Biochemist: A phenylalanine on a target loop, right beside a proline, catches the eye at this site. The target is an ASCH domain-containing protein from Actinomycetota, possibly just one domain of it, and the binder is a 68-residue minibinder.

Target: MPSSRSLEDLFADRPDLTGTAVAEIAFPGELRERLIAAYLDGTKTAGSSLLLEYEIADEPLPVPGDRSIMVDSQRRPVALLTVSAVDVVPMDEVDLRIAVGEGEGFASVDQWRAAHMEFWTSDDFRDEIGDPAFTPADDAPVVVEWVELGETF

Starting binder: MFFPETKFMLFAMYIRYLISKRTSDPEELRRLLESFYEFLEENGLDIKNMSLDELEAWVEEFLEEVSQ

Structural biologist: That is the target's Phe27. Nearby are its Phe119 and Phe125 and several acidic residues, all facing the binder's opening loop and first helix. Every structure and outcome here is a computed prediction, with no assay behind it.

Biochemist: In the binder, what about glutamate in place of Pro4 and tyrosine in place of Phe8?

Structural biologist: That is expected to reduce affinity sharply, and the variant has no reliable placement. Pro4 lay against the target's Phe119, and Phe8 against its Ile56 and Ala57. A charge beside Phe119 may be costly, but the two edits can't be separated here.

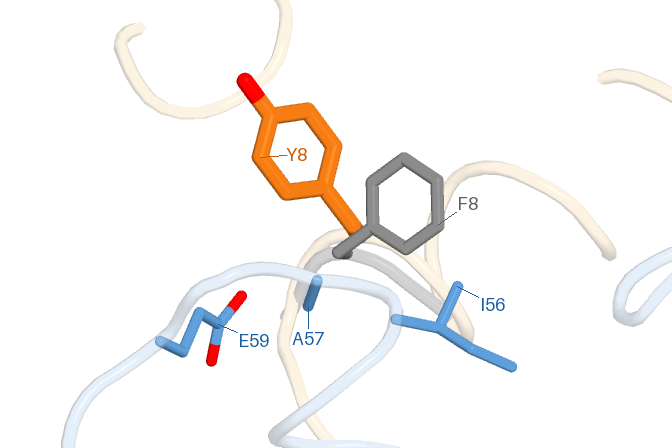
Tyrosine in place of Phe8, overlaid on the earlier pose near target Ile56, Ala57 and Glu59, with the old side chain gray, the new orange and target residues blue. Throughout, dashed lines are the polar contacts of just the one model drawn; only those that persist from model to model count as bonds in the text.

Biochemist: Glutamate in place of Met9, lysine in place of Arg16 and phenylalanine in place of Tyr17?

Structural biologist: Expected affinity falls steeply, with no dependable pose. Met9 touched the target's Phe125 and Glu128, so glutamate there could meet repulsion. The variant also alters Arg16, which formed salt bridges with target Asp127 and Glu128, and Tyr17, which lay on Phe27.

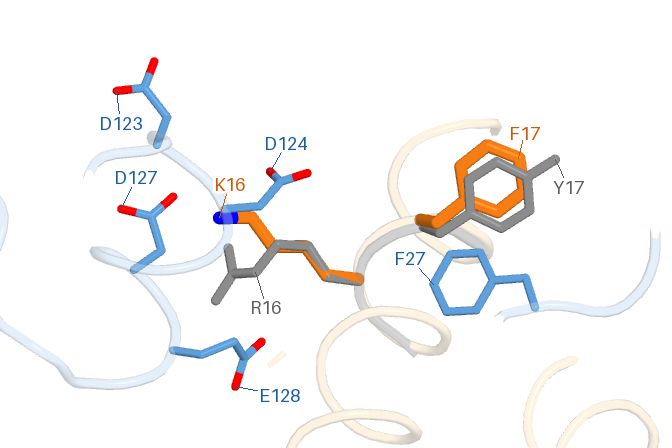
Lysine in place of Arg16 and phenylalanine in place of Tyr17, overlaid on the earlier pose near target Phe27, Asp127 and Glu128.

Biochemist: Methionine in place of Phe11 and arginine in place of Tyr17?

Structural biologist: Expected affinity is essentially unchanged, so we keep the starting design. Phe11 only grazed the target, and methionine makes no lasting contact. Arginine rests on the target's Phe27 as tyrosine did, suggesting that a long side chain can substitute for the ring.

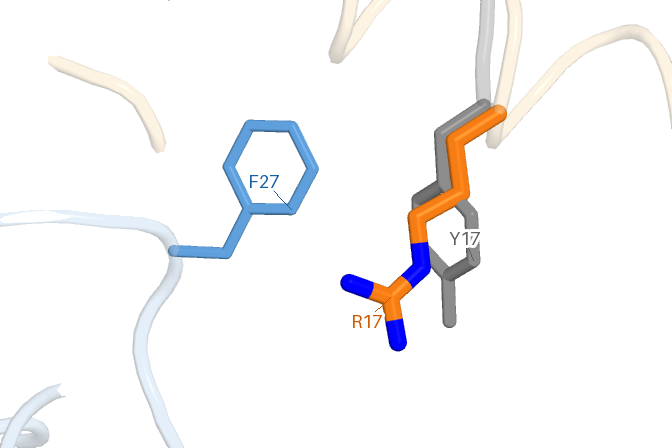
Arginine in place of Tyr17, with target Phe27.

Biochemist: Tyrosine in place of Lys7 and phenylalanine in place of Tyr14?

Structural biologist: The pair is expected to reduce affinity greatly, and no clear pose emerges. Lys7 just brushed the target's Glu59, while Tyr14 covered its Phe27 and Pro28. Those contacts don't reveal the cause.

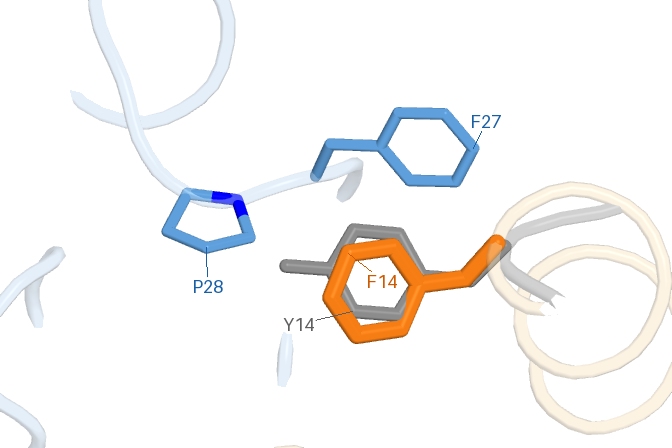
Phenylalanine in place of Tyr14, overlaid on the earlier pose near target Phe27 and Pro28.

Biochemist: Glutamine in place of Met1, proline in place of Thr6 and phenylalanine in place of Met9?

Structural biologist: These are expected to enhance affinity, and this becomes the working design. Phe9 keeps methionine's contacts with the target's Phe125 and Glu128 and also reaches its Glu53, Ile56 and Ile129, plausibly filling a largely nonpolar hollow. Pro6 retains target Glu53 and Tyr54, adds Ser49, and may stiffen the binder's loop. Gln1 hydrogen-bonds to target Arg34, where methionine hardly met the target. No single edit can take the credit.

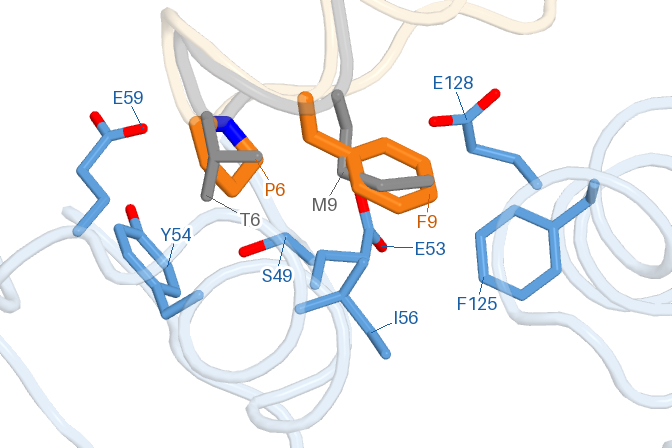
Phenylalanine in place of Met9 and proline in place of Thr6, with target Ser49, Glu53, Tyr54, Ile56 and Phe125.

Biochemist: Leucine in place of Phe2, along with tyrosine in place of Phe8?

Structural biologist: This variant is expected to enhance affinity and becomes the working design. Phe2 was by now touching only the target's Phe119, whereas leucine also reaches Ala115 and His116, perhaps fitting that helix more snugly. Tyr8 keeps the backbone hydrogen bond to target Glu59, although the binder's Gln1 loses its bond to Arg34. Tyrosine's acceptability here casts suspicion on the earlier glutamate at position 4.

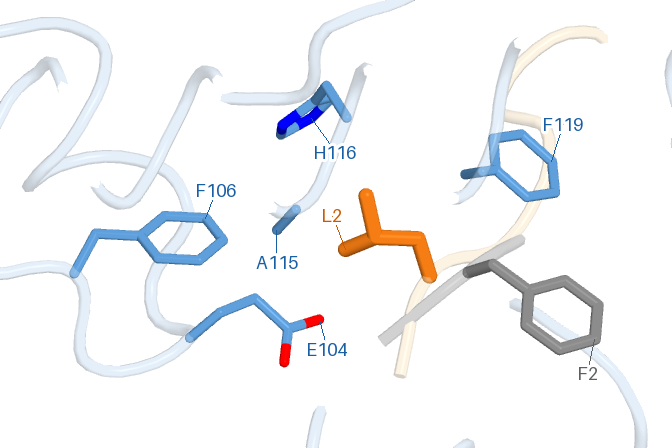
Leucine in place of Phe2, with target Ala115, His116 and Phe119.

Biochemist: Isoleucine in place of Pro4 and methionine in place of Tyr14?

Structural biologist: A large reduction in affinity is expected. Ile4 lies by the target's Lys44 and Gly47 instead of Phe119, and Met14 keeps Phe27 but misses Pro28. The binder's Leu2 and Phe3 shed contacts too, so proline may have been holding the loop in shape.

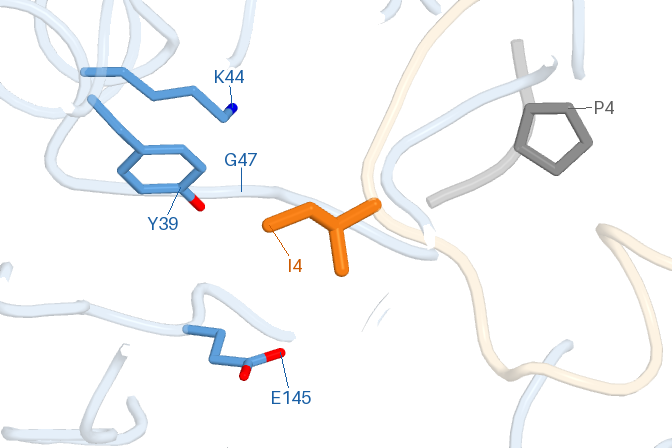
Isoleucine in place of Pro4 near target Lys44 and Gly47, with the old binder overlaid on the new pose.

Biochemist: Tyrosine in place of Glu5 and phenylalanine in place of Tyr14?

Structural biologist: Together they are expected to leave affinity about level, and neither is kept. Glu5 had a salt bridge with the target's Lys44 but sat near its acidic Glu102 and Glu145. Tyrosine hydrogen-bonds to Lys44 without that repulsion. Phe14 keeps target Phe27 and loses Pro28. Since it is tolerated here, tyrosine at position 7 looks the likelier cause of the earlier drop.

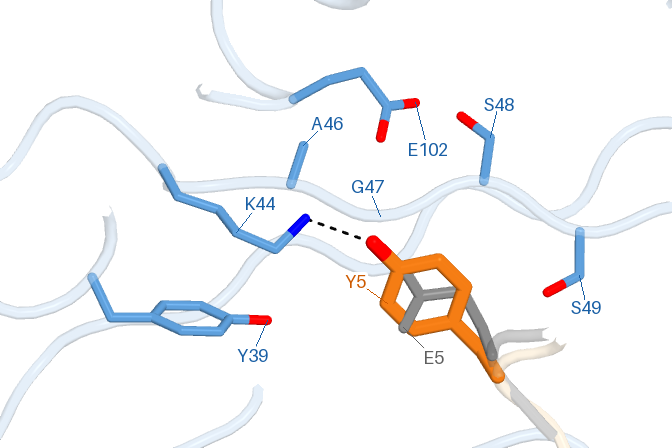
Tyrosine in place of Glu5, with target Lys44, Gly47, Ser48 and Glu102.

Biochemist: Glutamine in place of Tyr14 and asparagine in place of Arg16?

Structural biologist: That is expected to reduce affinity severely, leaving the pose uncertain. Glutamine offers no ring to the target's Phe27 and Pro28, and short, neutral asparagine cannot reproduce arginine's salt bridge with its Glu128. Either loss could matter.

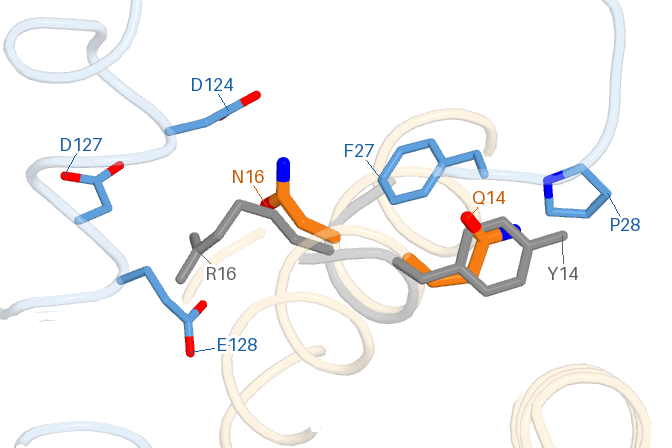
Asparagine in place of Arg16 and glutamine in place of Tyr14, overlaid on the earlier pose near target Phe27, Pro28 and Glu128.

Biochemist: Tyrosine in place of Phe3 and phenylalanine in place of Met13?

Structural biologist: Expected affinity hardly moves, so the working design stands. Tyr3 keeps the target's Ile25, Ala26, Leu31 and Leu35 and adds a hydrogen bond to its Lys44. Phe13 keeps methionine's partners, including target Phe119 and Phe125, and adds Phe27. Extra contacts don't always bring a predicted gain.

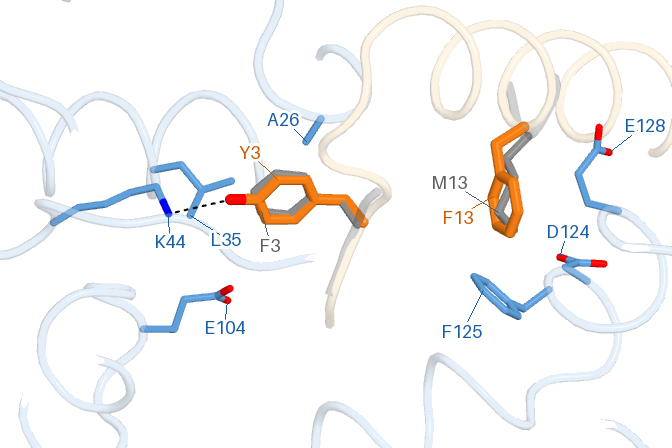
Tyrosine in place of Phe3 and phenylalanine in place of Met13, with target Ala26, Leu35, Lys44 and Phe125.

Biochemist: Asparagine in place of Glu5, tryptophan in place of Phe9 and valine in place of Met13?

Structural biologist: Here affinity is expected to drop heavily, and the binder finds no convincing position. Asparagine gives up the salt bridge to the target's Lys44. Tryptophan may be too bulky for the space by target Ile56 and Ile129, and valine may be too short to reach Phe119 and Phe125.

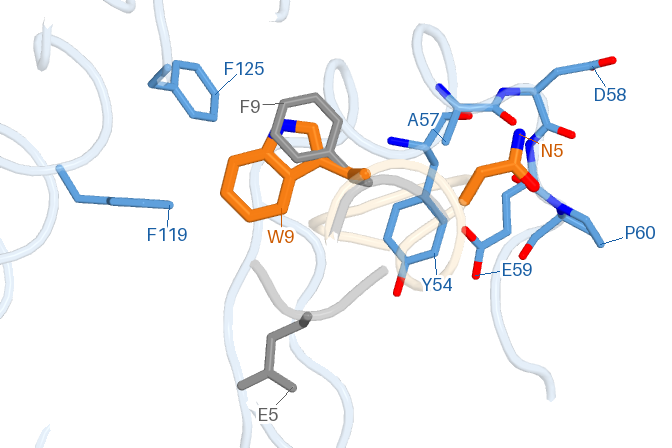
Tryptophan in place of Phe9 and asparagine in place of Glu5, overlaid on the earlier pose near target Tyr54, Phe119 and Phe125.

Biochemist: Arginine in place of Tyr8 and glutamate in place of Met13?

Structural biologist: Much lower affinity is expected, without a trustworthy pose. Tyr8 lay along the target's Glu59. Met13 sat among its Phe119, Phe125, Asp124 and Glu128, where glutamate would probably be both partly buried and repelled. Arginine's share is unknown.

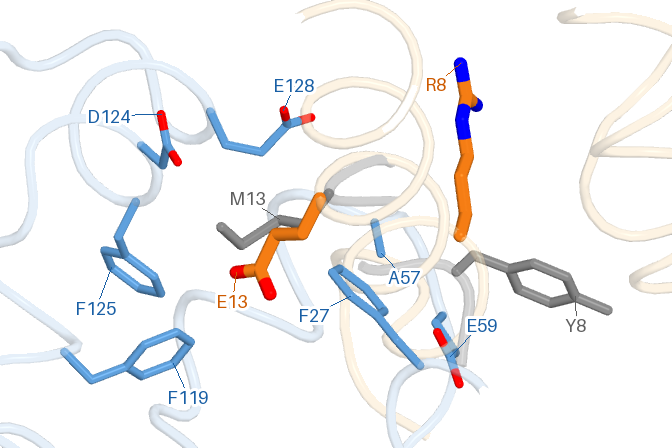
Glutamate in place of Met13 and arginine in place of Tyr8, overlaid on the earlier pose near target Glu59, Phe119, Asp124 and Glu128.

Biochemist: Tyrosine in place of Pro6 and arginine in place of Phe11?

Structural biologist: They are expected to reduce affinity substantially. Position 6 moves from the target's Ser49, Glu53 and Tyr54 to its Phe27 and Phe119, and the binder's Leu2 leaves the target helix. Arg11, like phenylalanine before it, contributes little contact. The large ring at 6 may force the rearrangement.

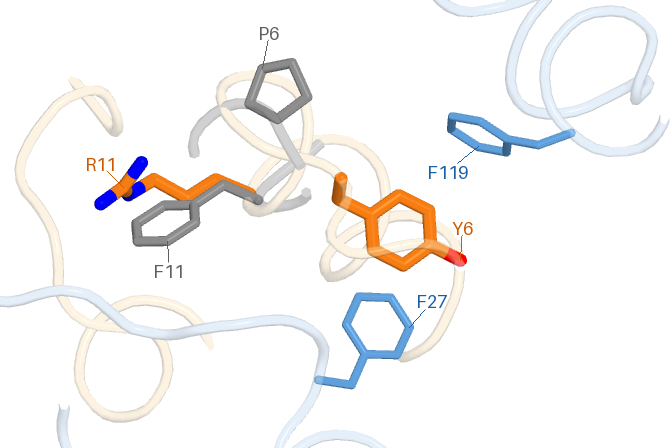
Tyrosine in place of Pro6 and arginine in place of Phe11, with target Phe27 and Phe119 and the old binder overlaid on the new pose.

Biochemist: Lysine in place of Leu2, aspartate in place of Pro6 and histidine in place of Tyr17?

Structural biologist: Expected affinity plunges, and the placement is unresolved. Lysine would bring charge to leucine's spot on the target's Ala115 and Phe119, aspartate would face its Glu53, and histidine offers Phe27 a smaller ring. Any of these might contribute.

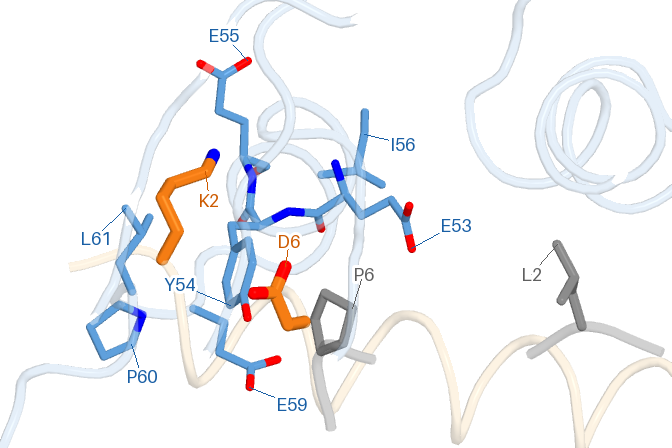
Lysine in place of Leu2 and aspartate in place of Pro6, overlaid on the earlier pose near target Glu53, Tyr54 and Ile56.

Biochemist: Glutamate in place of Leu10 and isoleucine in place of Leu52?

Structural biologist: This pair is expected to reduce affinity by a wide margin. Leu10 lay against the target's Ala26 and Phe27. Glutamate hydrogen-bonds to the Ala26 backbone but loses the ring. Ile52 preserves the backbone bond to target Glu24, so I suspect the acid at position 10.

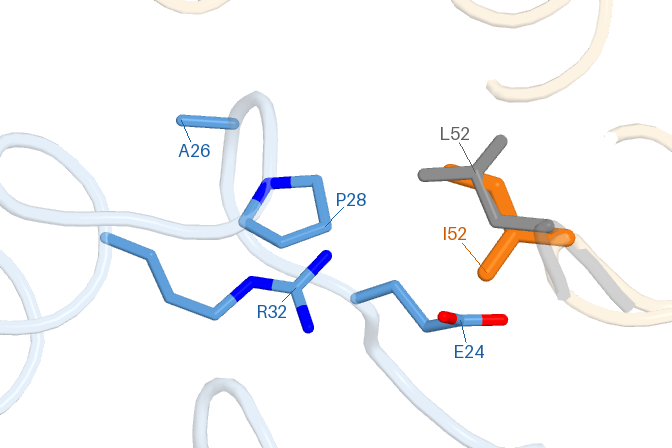
Isoleucine in place of Leu52, with target Glu24, Ala26, Pro28 and Arg32.

Biochemist: Arginine in place of Leu10 and methionine in place of Ala12?

Structural biologist: These edits are expected to enhance affinity, giving a new working design. Arg10 keeps the target's Ala26 and Phe27 and hydrogen-bonds to its Glu24 backbone. A long, positive side chain plausibly suits this acidic surface better than glutamate. Met12 retains alanine's contact with target Glu128 and extends to Ala57, so both edits may help.

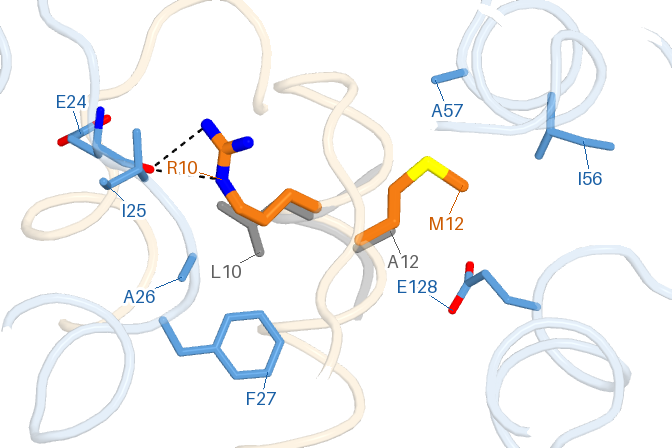
Arginine in place of Leu10 and methionine in place of Ala12, with target Glu24, Ala26, Phe27, Ala57 and Glu128.

Biochemist: Arginine in place of Lys7, lysine in place of Met13 and lysine in place of Asp53?

Structural biologist: The combination is expected to reduce affinity drastically, with no settled pose. Lys7 made a backbone hydrogen bond to the target's Glu59, and the binder's Asp53 was peripheral. Met13 touched target Phe125 between Asp124 and Glu128. Despite those acids, burying lysine there may be costly, though this variant doesn't isolate it.

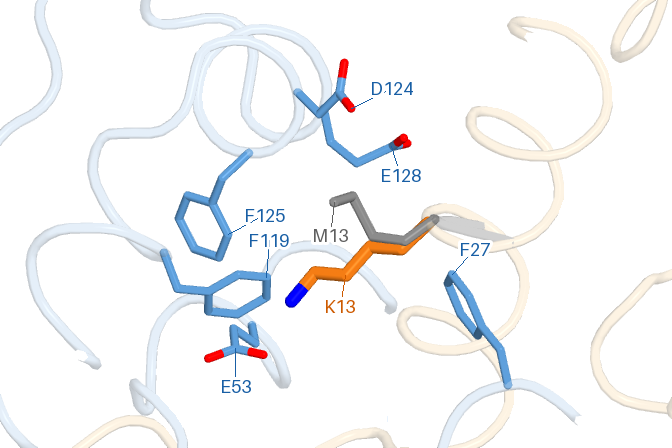
Lysine in place of Met13, overlaid on the earlier pose near target Asp124, Phe125 and Glu128.

Biochemist: Which design comes out best overall?

Structural biologist: The one carrying Gln1, Leu2, Pro6, Tyr8, Phe9, Arg10 and Met12. Its expected affinity is far above the starting design's, and its interface is confidently modelled.

Final binder: QLFPEPKYFRFMMYIRYLISKRTSDPEELRRLLESFYEFLEENGLDIKNMSLDELEAWVEEFLEEVSQ

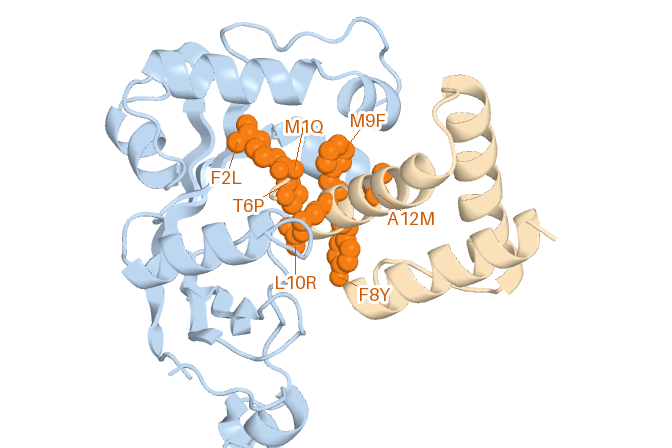
The whole final complex, with the target pale blue, the binder pale orange and side chains that differ from the start as orange spheres.

Biochemist: So what does this target want from a binder?

Structural biologist: The predictions favor a nonpolar core edged with positive charge. In the binder's loop, that means leucine at 2 against the target's Ala115, His116 and Phe119, an aromatic at 3 by its Leu31 and Leu35, and prolines at 4 and 6. In the helix, they favor phenylalanine at 9 and methionine or phenylalanine at 13, both against target Phe125, with tyrosine at 8 by Glu59 and methionine at 12 by Ala57. The target's Phe27 is best covered by arginine at 10, an aromatic at 14, and tyrosine or arginine at 17, while arginine at 16 pairs with its Glu128.

Most edits came in groups, so the cautions are inferences. The predictions disfavor acids at binder positions 4, 6, 9, 10 and 13, lysine at 2 or 13, oversized rings at 6 or 9, and giving up Pro4, Arg16 or the ring at 14.